# Substitutions in a 65-Residue Minibinder at a PEBP Family Protein

The target is a PEBP family protein from Micrococcales, possibly one domain of a longer chain. Its sequence is: MLEHLLGRLLKNVHSSEAKSCWYAPELAAPQTLQLSSTAFDDEGDIPLLHSGKGRGDNLSPALAWSDPPEETKQFLFILEDVDVPMPRPILHTVALISASRLGLEQGELSRESADIRFLPAAFGSRGYRGPRPLPQHGPHRYRFQLFALDRELGTDTPKFAKLLGKLDGRVLARGLYTGVQEQR

The binder is a minibinder of 65 residues. Its starting sequence is: MTQEERDREAERNVRRYARTPLIRLYYLEELLRWEPGPDEDAEFLLTRAAQKAAYERVVRELARR

Both the structures and the binding outcomes in this chapter came from a computer model; none was measured in the laboratory.

## The site

The target's surface here combines greasy patches with a great deal of positive charge. One helix supplies Leu2, Glu3, Leu6, Leu9 and Leu10. Strands supply Ile90, Leu91, His92 and Phe118. The surrounding loops contribute Pro85, Met86 and Pro87, then Phe123 and its neighbors Gly124 and Ser125, and several arginines, among them Arg111, Arg126, Arg129 and Arg132.

In the starting design, the binder's second helix crossed the middle of this surface. Its Leu22 and Leu25 lay against the target's helix leucines, Tyr26 and Tyr27 covered Met86, and Leu31 met Phe123. Arg33 paired with the target's Glu3. In the loop that follows, the binder's Trp34 covered Ile90, His92, Ala122 and Phe123, while Glu40 formed a salt bridge with Arg129. The third helix added Phe44, Thr47 and Gln51 around Phe123 to Ser125.

Each mutant below was built from the best design so far and compared with it.

## L31Y, E35Q and F44T

The first mutant carried three substitutions: L31Y in helix 2, E35Q in the following loop and F44T in helix 3. It scored far below the starting design as a predicted binder, so the start remained the best design so far.

In the start, Leu31 lay against the target's Phe123, the backbone of Glu35 hydrogen-bonded to Arg129, and Phe44 covered Gly124 and Ser125. The model did not settle on a reliable placement for the mutant, so its new contacts cannot be read. One likely contributor is that threonine, smaller and more polar than phenylalanine, offers less greasy surface at position 44, but the three changes cannot be separated.

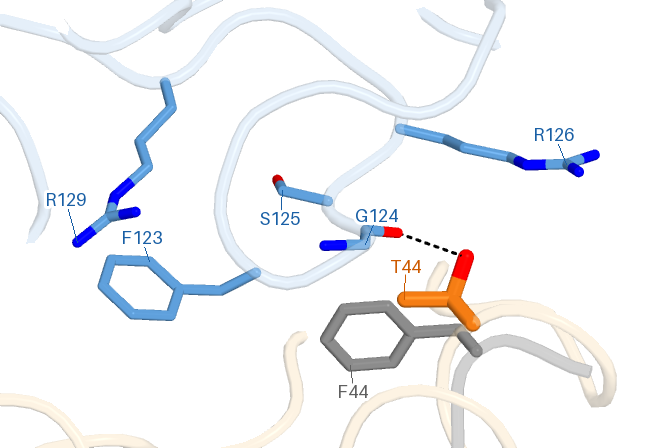
Close-up of F44T beside the target's Phe123, Gly124, Ser125, Arg126 and Arg129, with the old side chain in gray, the new one in orange and the target's residues in blue. These views use one predicted model apiece and draw its polar contacts as dashes; the text counts only contacts that most of the models share.

## I23Q

This mutant had a single substitution, I23Q, in helix 2. It was a better predicted binder than the start and became the best design so far.

Ile23 had sat near the target's Pro85 and Pro87 with hardly any contact. Gln23 instead made a side-chain hydrogen bond to the backbone of Pro85. The probable reason for the gain is polarity: glutamine can hydrogen-bond to an exposed backbone, and isoleucine's side chain cannot.

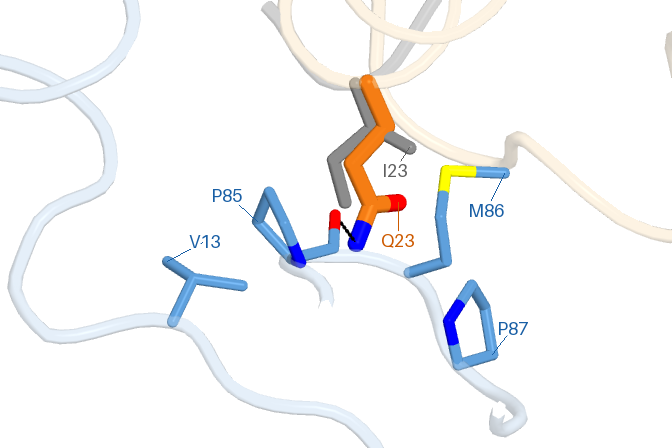
Close-up of I23Q with the target's Val13, Pro85, Met86 and Pro87.

## Q23Y, R33K and F44L

Here Q23Y and R33K changed helix 2, and F44L changed helix 3. The mutant scored below the best design so far in the predictions, and the I23Q design was kept.

Tyr23 gave up the hydrogen bond to Pro85 and lay against the target's Met86 and Pro87. Lys33 kept the salt bridge with Glu3 but lost the hydrogen bonds that Arg33 had shared with the target's Arg132. Leu44 held no steady contact where Phe44 had covered Phe123, Gly124 and Ser125. The whole binder also shifted, which blurs the comparison. The lost hydrogen bonds at positions 23 and 33 may explain part of the drop, though no single substitution can be blamed.

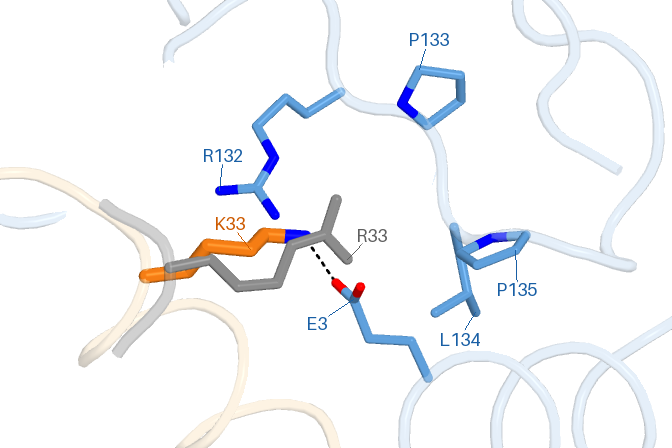
Close-up of R33K with the target's Glu3, Arg132, Pro133, Leu134 and Pro135.

## L25W, E30Y and F44V

This mutant combined L25W and E30Y in helix 2 with F44V in helix 3. It was a poorer predicted binder than the best design so far, which stayed in place.

Trp25 touched the same target leucines, Leu2 and Leu6, as Leu25 had. Tyr30 kept Phe123 and added Ile90. Val44, however, reached Gly124 and Arg126 but no longer Phe123 or Ser125, and the binder's Glu40 lost its salt bridge with Arg129. The loss of that charge pairing is a plausible cause, but with three substitutions made together it remains only a suggestion.

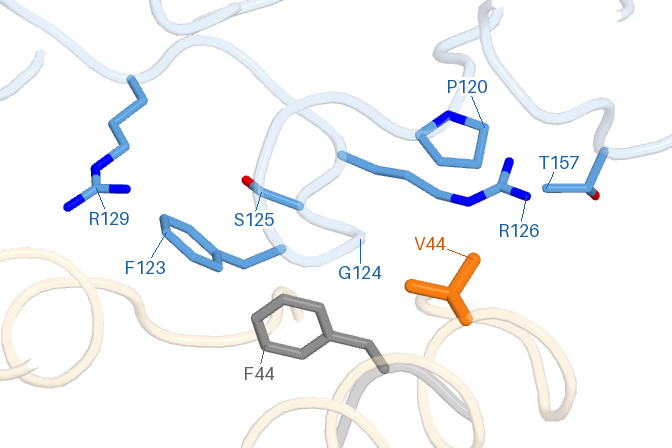
Close-up of F44V with the target's Pro120, Phe123, Gly124, Ser125, Arg126, Arg129 and Thr157.

## L25V and F44M

Two substitutions were made here, L25V in helix 2 and F44M in helix 3. The predicted ranking was essentially unchanged, and the best design so far was retained.

Val25 kept the target's Leu6 and lost Leu2. Met44 kept Gly124 and Ser125 and lost Phe123. Among the acidic residues, the binder's Asp41 gained a salt bridge with Arg126 while Glu40 gave up one with Arg111. Both new side chains are still nonpolar, which may be why the pair was tolerated.

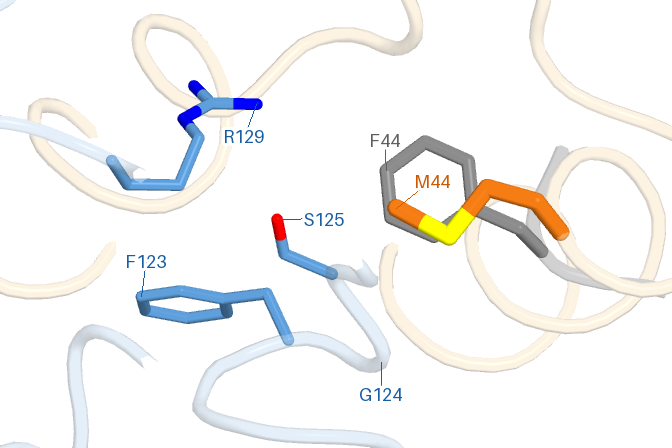
Close-up of F44M with the target's Phe123, Gly124, Ser125 and Arg129.

## L25S, E30L and E40D

This mutant joined L25S and E30L in helix 2 to E40D in the loop before helix 3. It scored far above the best design so far as a predicted binder and replaced it.

Ser25 still touched the target's Leu6 but no longer Leu2. Leu30 added Ile90 to the contact with Phe123 that Glu30 already had. Glu40 had bridged Arg111 and Arg129. Asp40 kept only the Arg129 bridge, but it also lay against Ser125 and hydrogen-bonded to the backbone of Arg126. Nearby, the binder's Trp34 gained hydrogen bonds to Ser125 and to the backbone of Ala122. Swapping a charged side chain for a greasy one beside Ile90 and Phe123 is a sensible partial explanation, but this mutant alone cannot divide the credit.

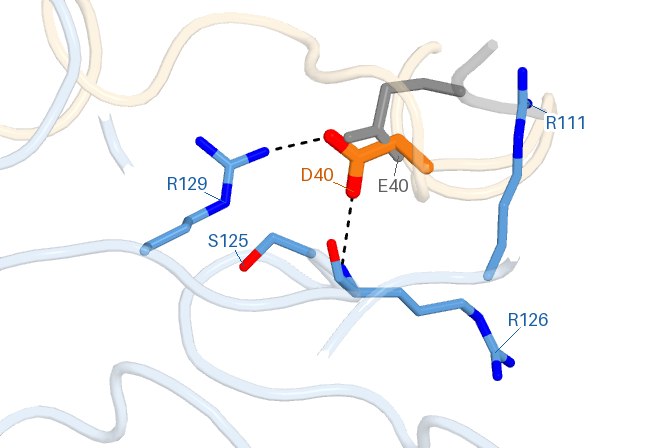
Close-up of E40D with the target's Arg111, Ser125, Arg126 and Arg129.

## D40E

The single substitution D40E returned the loop residue to glutamate while leaving Ser25 and Leu30 in place. The mutant was a far poorer predicted binder, so Asp40 was kept.

Glu40 held on to the salt bridge with the target's Arg129 but lost both the contact with Ser125 and the hydrogen bond to the backbone of Arg126. The two residues carry the same charge, so size is the likelier issue: glutamate is longer, and appears to fit this spot less well. The result also shows that, beside Ser25 and Leu30, Asp40 was needed for the preceding gain.

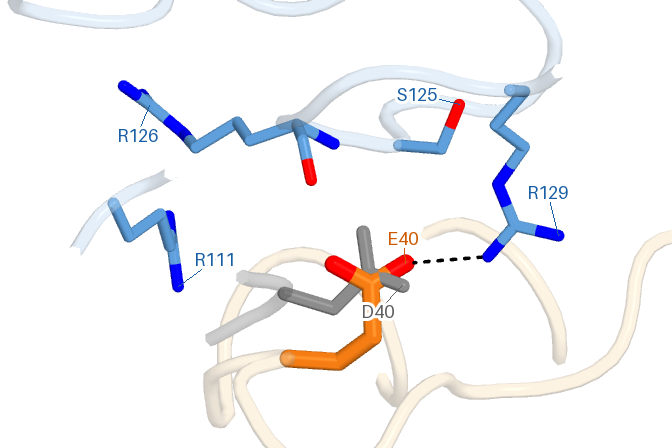
Close-up of D40E with the target's Arg111, Ser125, Arg126 and Arg129.

## D39P

One loop substitution, D39P, was tested next. It scored far below the best design so far in the predictions, and Asp39 stayed.

Asp39 had touched the target's Ser110, Arg111, Phe118 and Gly127, and its side chain had hydrogen-bonded to the backbone of Arg111. Pro39 held no steady contact with the target. The neighboring Asp40 lost all its listed contacts too, including the Arg129 salt bridge, although Asp41 gained one with Arg111. Proline's side chain has neither charge nor hydrogen-bonding ability, which probably suits this arginine-rich corner poorly.

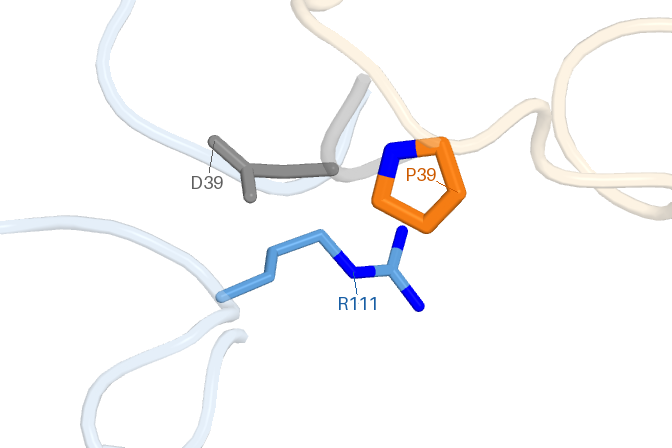
Close-up of D39P with the target's Arg111, the old binder laid onto the new pose.

## Q51H

This mutant carried Q51H alone, in helix 3. Its predicted ranking was about level with the best design so far, which was not replaced.

Both Gln51 and His51 lay against the target's Phe123. Histidine brings an aromatic ring to an aromatic neighbor, yet by itself the exchange made no clear difference.

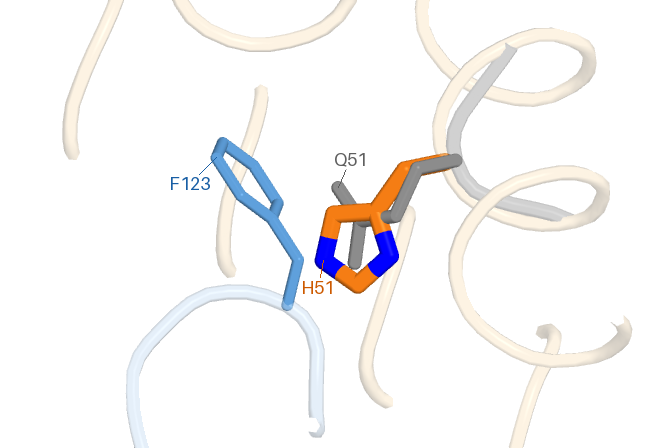
Close-up of Q51H with the target's Phe123.

## S25T, P36A and D39A

Three substitutions were combined: S25T in helix 2, and P36A and D39A in the loop. The mutant was a far poorer predicted binder, and the best design so far stood.

Thr25 met the target's Leu6 just as Ser25 had, and Ala36, like Pro36, only grazed Arg129. Ala39 lost every steady contact that Asp39 had made, including the hydrogen bond to the backbone of Arg111. The binder also shifted, and Asp41 lost its salt bridge with Arg126. The missing acidic side chain at position 39 is the likeliest cause, though the others were not tested apart from it.

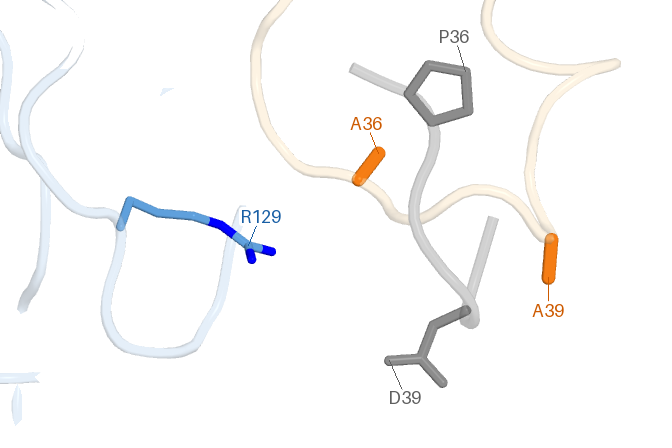
Close-up of P36A and D39A with the target's Arg129, the old binder laid onto the new pose.

## P38D and D39P

Here the neighboring loop substitutions P38D and D39P were made together. The mutant scored below the best design so far as a predicted binder, and was not carried forward.

Pro39 again made no steady contact. Asp38 lay against the target's Arg111, replacing the hydrogen bond that Pro38's backbone had made to it, and the binder's Asp41 formed a salt bridge with the same arginine. The predicted drop was smaller than for D39P alone. Perhaps the negative charge at position 38 made up for a little of what was lost at 39.

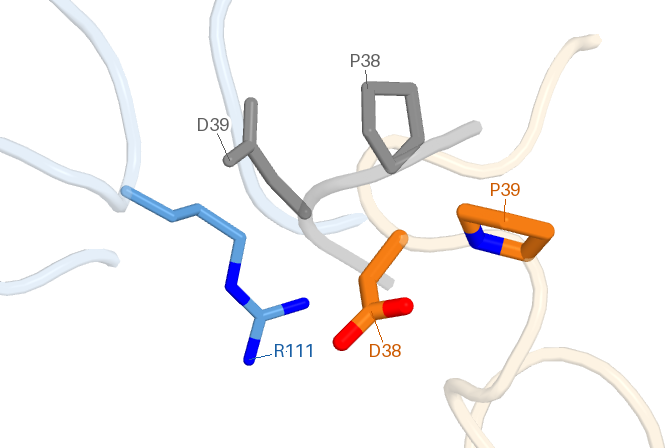
Close-up of P38D and D39P with the target's Arg111, the old binder laid onto the new pose.

## R12H

The substitution R12H, in helix 1, was made alone. The prediction barely distinguished it from the best design so far, and Arg12 was kept.

Arg12 had stood near the target's Lys159, a pairing of like charges. His12 made no steady contact. Easing that repulsion might have been expected to help, but the result suggests that this edge position matters little either way.

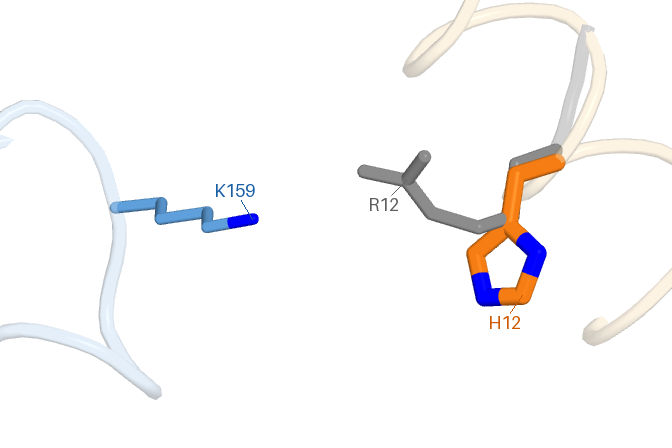
Close-up of R12H with the target's Lys159.

## S25I and D39H

This mutant paired S25I in helix 2 with D39H in the loop. It was a poorer predicted binder than the best design so far, which remained.

Ile25 kept the contact with the target's Leu6. His39 still touched Arg111, Phe118 and Gly127, and added Glu112 and Arg126, but the hydrogen bond to the backbone of Arg111 was gone. Asp40 also lost Ser125. So position 39 was well filled and the design still slipped, perhaps because histidine lacks aspartate's negative charge beside these arginines.

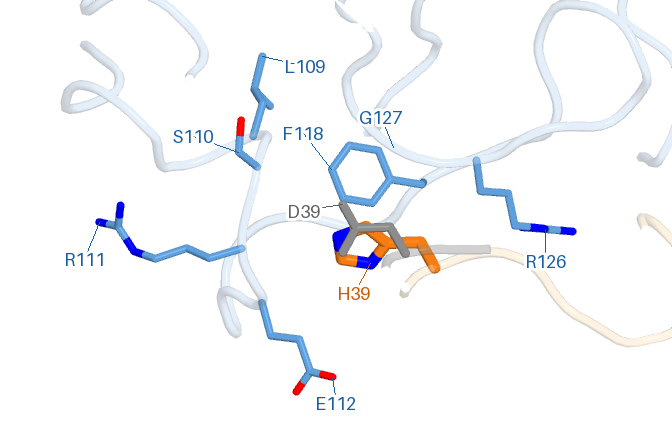
Close-up of D39H with the target's Leu109, Ser110, Arg111, Glu112, Phe118, Arg126 and Gly127.

## Y27F

Y27F, a single substitution in helix 2, removed one hydroxyl group. The mutant came out roughly equal to the best design so far in the predictions, and Tyr27 was retained.

Tyr27 had touched the target's Met86 and Phe123, whereas Phe27 kept only Phe123. The aromatic ring survived the change, which may be why the hydroxyl was hardly missed.

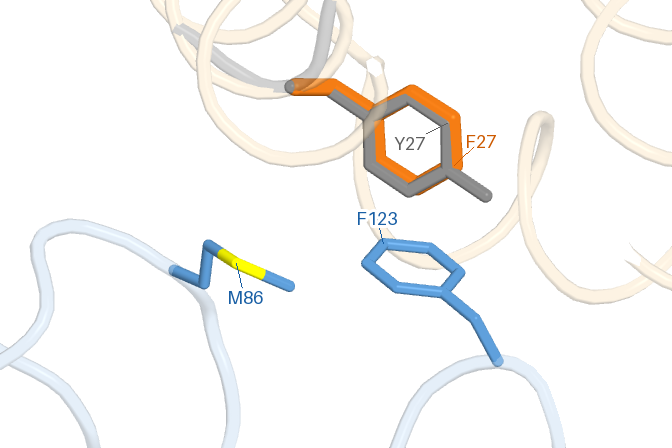
Close-up of Y27F with the target's Met86 and Phe123.

## E9P, P38V and D40E

This mutant combined E9P in helix 1 with P38V and D40E in the loop. It scored far below the best design so far as a predicted binder and was dropped.

Pro9 lost the salt bridge that Glu9 had made with the target's Lys159. Val38 lost the backbone hydrogen bond to Arg111 and came only slightly near Lys53. Glu40 kept its salt bridge with Arg129 and its hydrogen bond to the backbone of Arg126, but not the contact with Ser125. D40E had been costly by itself, so the longer acid probably accounts for part of the fall; the shares of the other two are unknown.

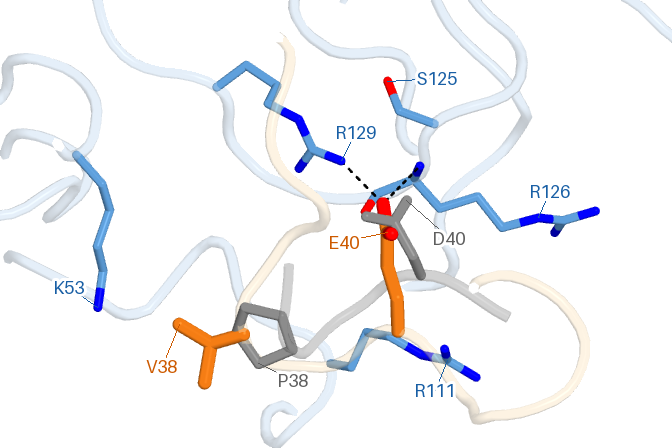
Close-up of P38V and D40E with the target's Lys53, Arg111, Ser125, Arg126 and Arg129.

## R16M and D40E

R16M in helix 1 was joined here to D40E in the loop. The mutant was a poorer predicted binder, leaving the best design so far unchanged.

Arg16 had scarcely met the target's Pro87 and Arg88, while Met16 lay against Arg88. At position 40, glutamate once more kept the Arg129 salt bridge and lost Ser125 and the backbone of Arg126. Asp39 also lost its hydrogen bond to the backbone of Arg111. The greater length of Glu40 again looks like the likelier problem, since the contact at position 16 had, if anything, grown.

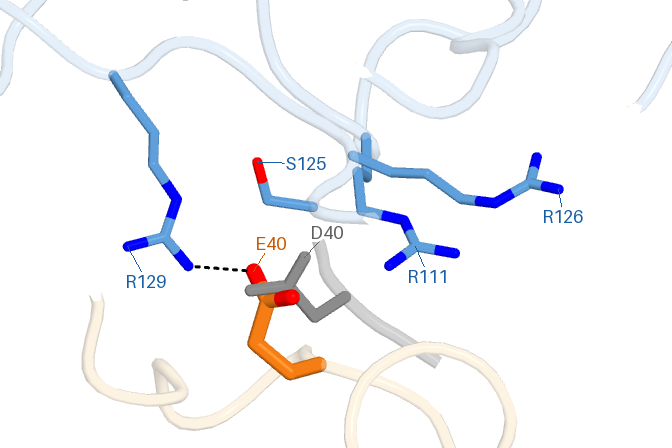
Close-up of D40E with the target's Arg111, Ser125, Arg126 and Arg129.

## T47S and Q51H

Two helix 3 substitutions, T47S and Q51H, were made together. The mutant scored above the best design so far in the predictions and took its place.

Thr47 had only brushed the target's Phe123 and Gly124. Ser47 made a side-chain hydrogen bond to the backbone of Phe123, and His51 lay against the same residue. The binder's Leu30 also gained Met86, while Glu9 lost its contact with Lys159. Since Q51H alone had changed little, the gain probably came from the smaller serine or from the two acting together; T47S was not tested alone.

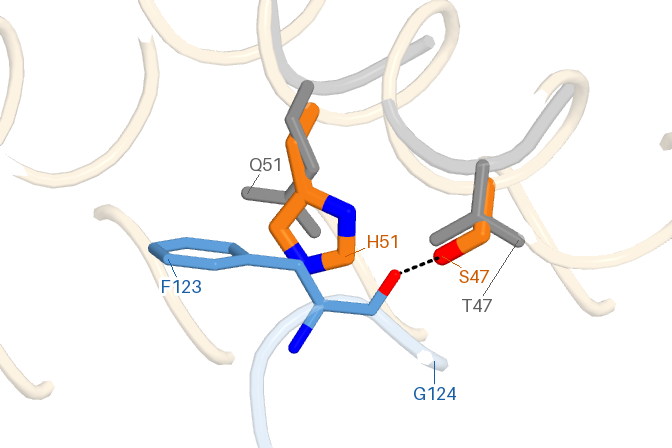
Close-up of T47S and Q51H with the target's Phe123 and Gly124.

## E9Q, L31H and R33K

The last mutant carried E9Q in helix 1, with L31H and R33K in helix 2. It was a far poorer predicted binder, and the best design so far was kept.

Gln9 lay against the target's Lys159, which Glu9 had hardly reached. His31 still met Phe123, and Lys33 kept Arg33's contacts with Arg132 and its salt bridge with Glu3. These contacts do not explain so large a drop. Histidine is more polar than leucine and may suit the greasy surroundings of Phe123 less well, but that is only a guess.

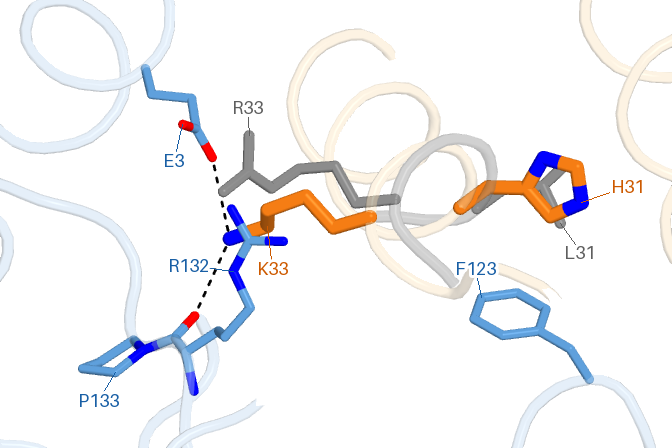
Close-up of L31H and R33K with the target's Glu3, Phe123, Arg132 and Pro133.

## The final design

The overall best was the T47S and Q51H mutant, which also carried I23Q, L25S, E30L and E40D. It was predicted to bind far better than the start. Its sequence is: MTQEERDREAERNVRRYARTPLQRSYYLELLLRWEPGPDDDAEFLLSRAAHKAAYERVVRELARR

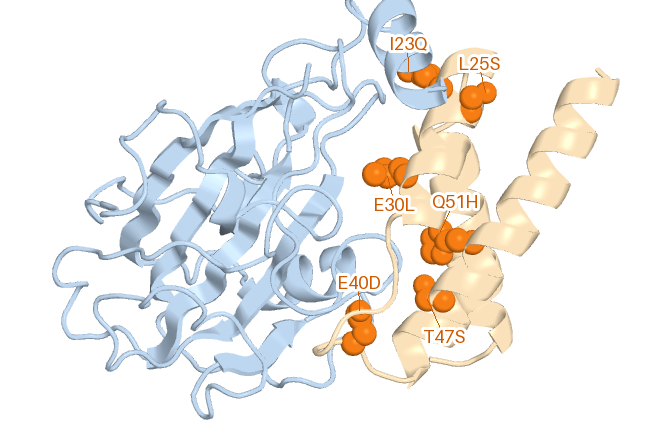
The whole final complex, with the target in pale blue, the binder in pale orange and the side chains that differ from the start as orange spheres.

## What this target wants from a binder

The predictions favor a binder that sets short acidic side chains against the target's arginine-rich loops. Position 39 gave the most consistent lesson: aspartate was preferred, and proline, alanine and histidine all accompanied losses, with proline tested alone. Position 40 also favored aspartate. Glutamate kept the salt bridge with Arg129 each time, yet lost the contact with Ser125 and ranked lower, so charge without the right length was not enough.

Around Phe123, Ile90 and Met86, the predictions favor greasy or aromatic side chains: leucine at 30 and 31, tryptophan at 34, and tyrosine or phenylalanine at 27. Phenylalanine at 44 is the safest choice. Threonine, leucine and valine there all appeared in poorer mutants and methionine in a neutral one, but never alone.

Small polar side chains are worth placing where the target's backbone is open to hydrogen bonding. Glutamine at 23, facing Pro85, was supported by a test of its own; serine at 47, facing Phe123, was supported only alongside histidine at 51. Arginine at 33 is a reasonable choice opposite Glu3, since lysine appeared only in poorer mutants, though always in company.

Some positions seem forgiving. Arg12 could become histidine, and Gln51 could do the same, with little predicted effect. Serine at 25 belongs to the best design, but its own contribution was never isolated. The main things to avoid, on these predictions, are losing the acid at 39, lengthening the one at 40, and trading away the greasy cover over Phe123.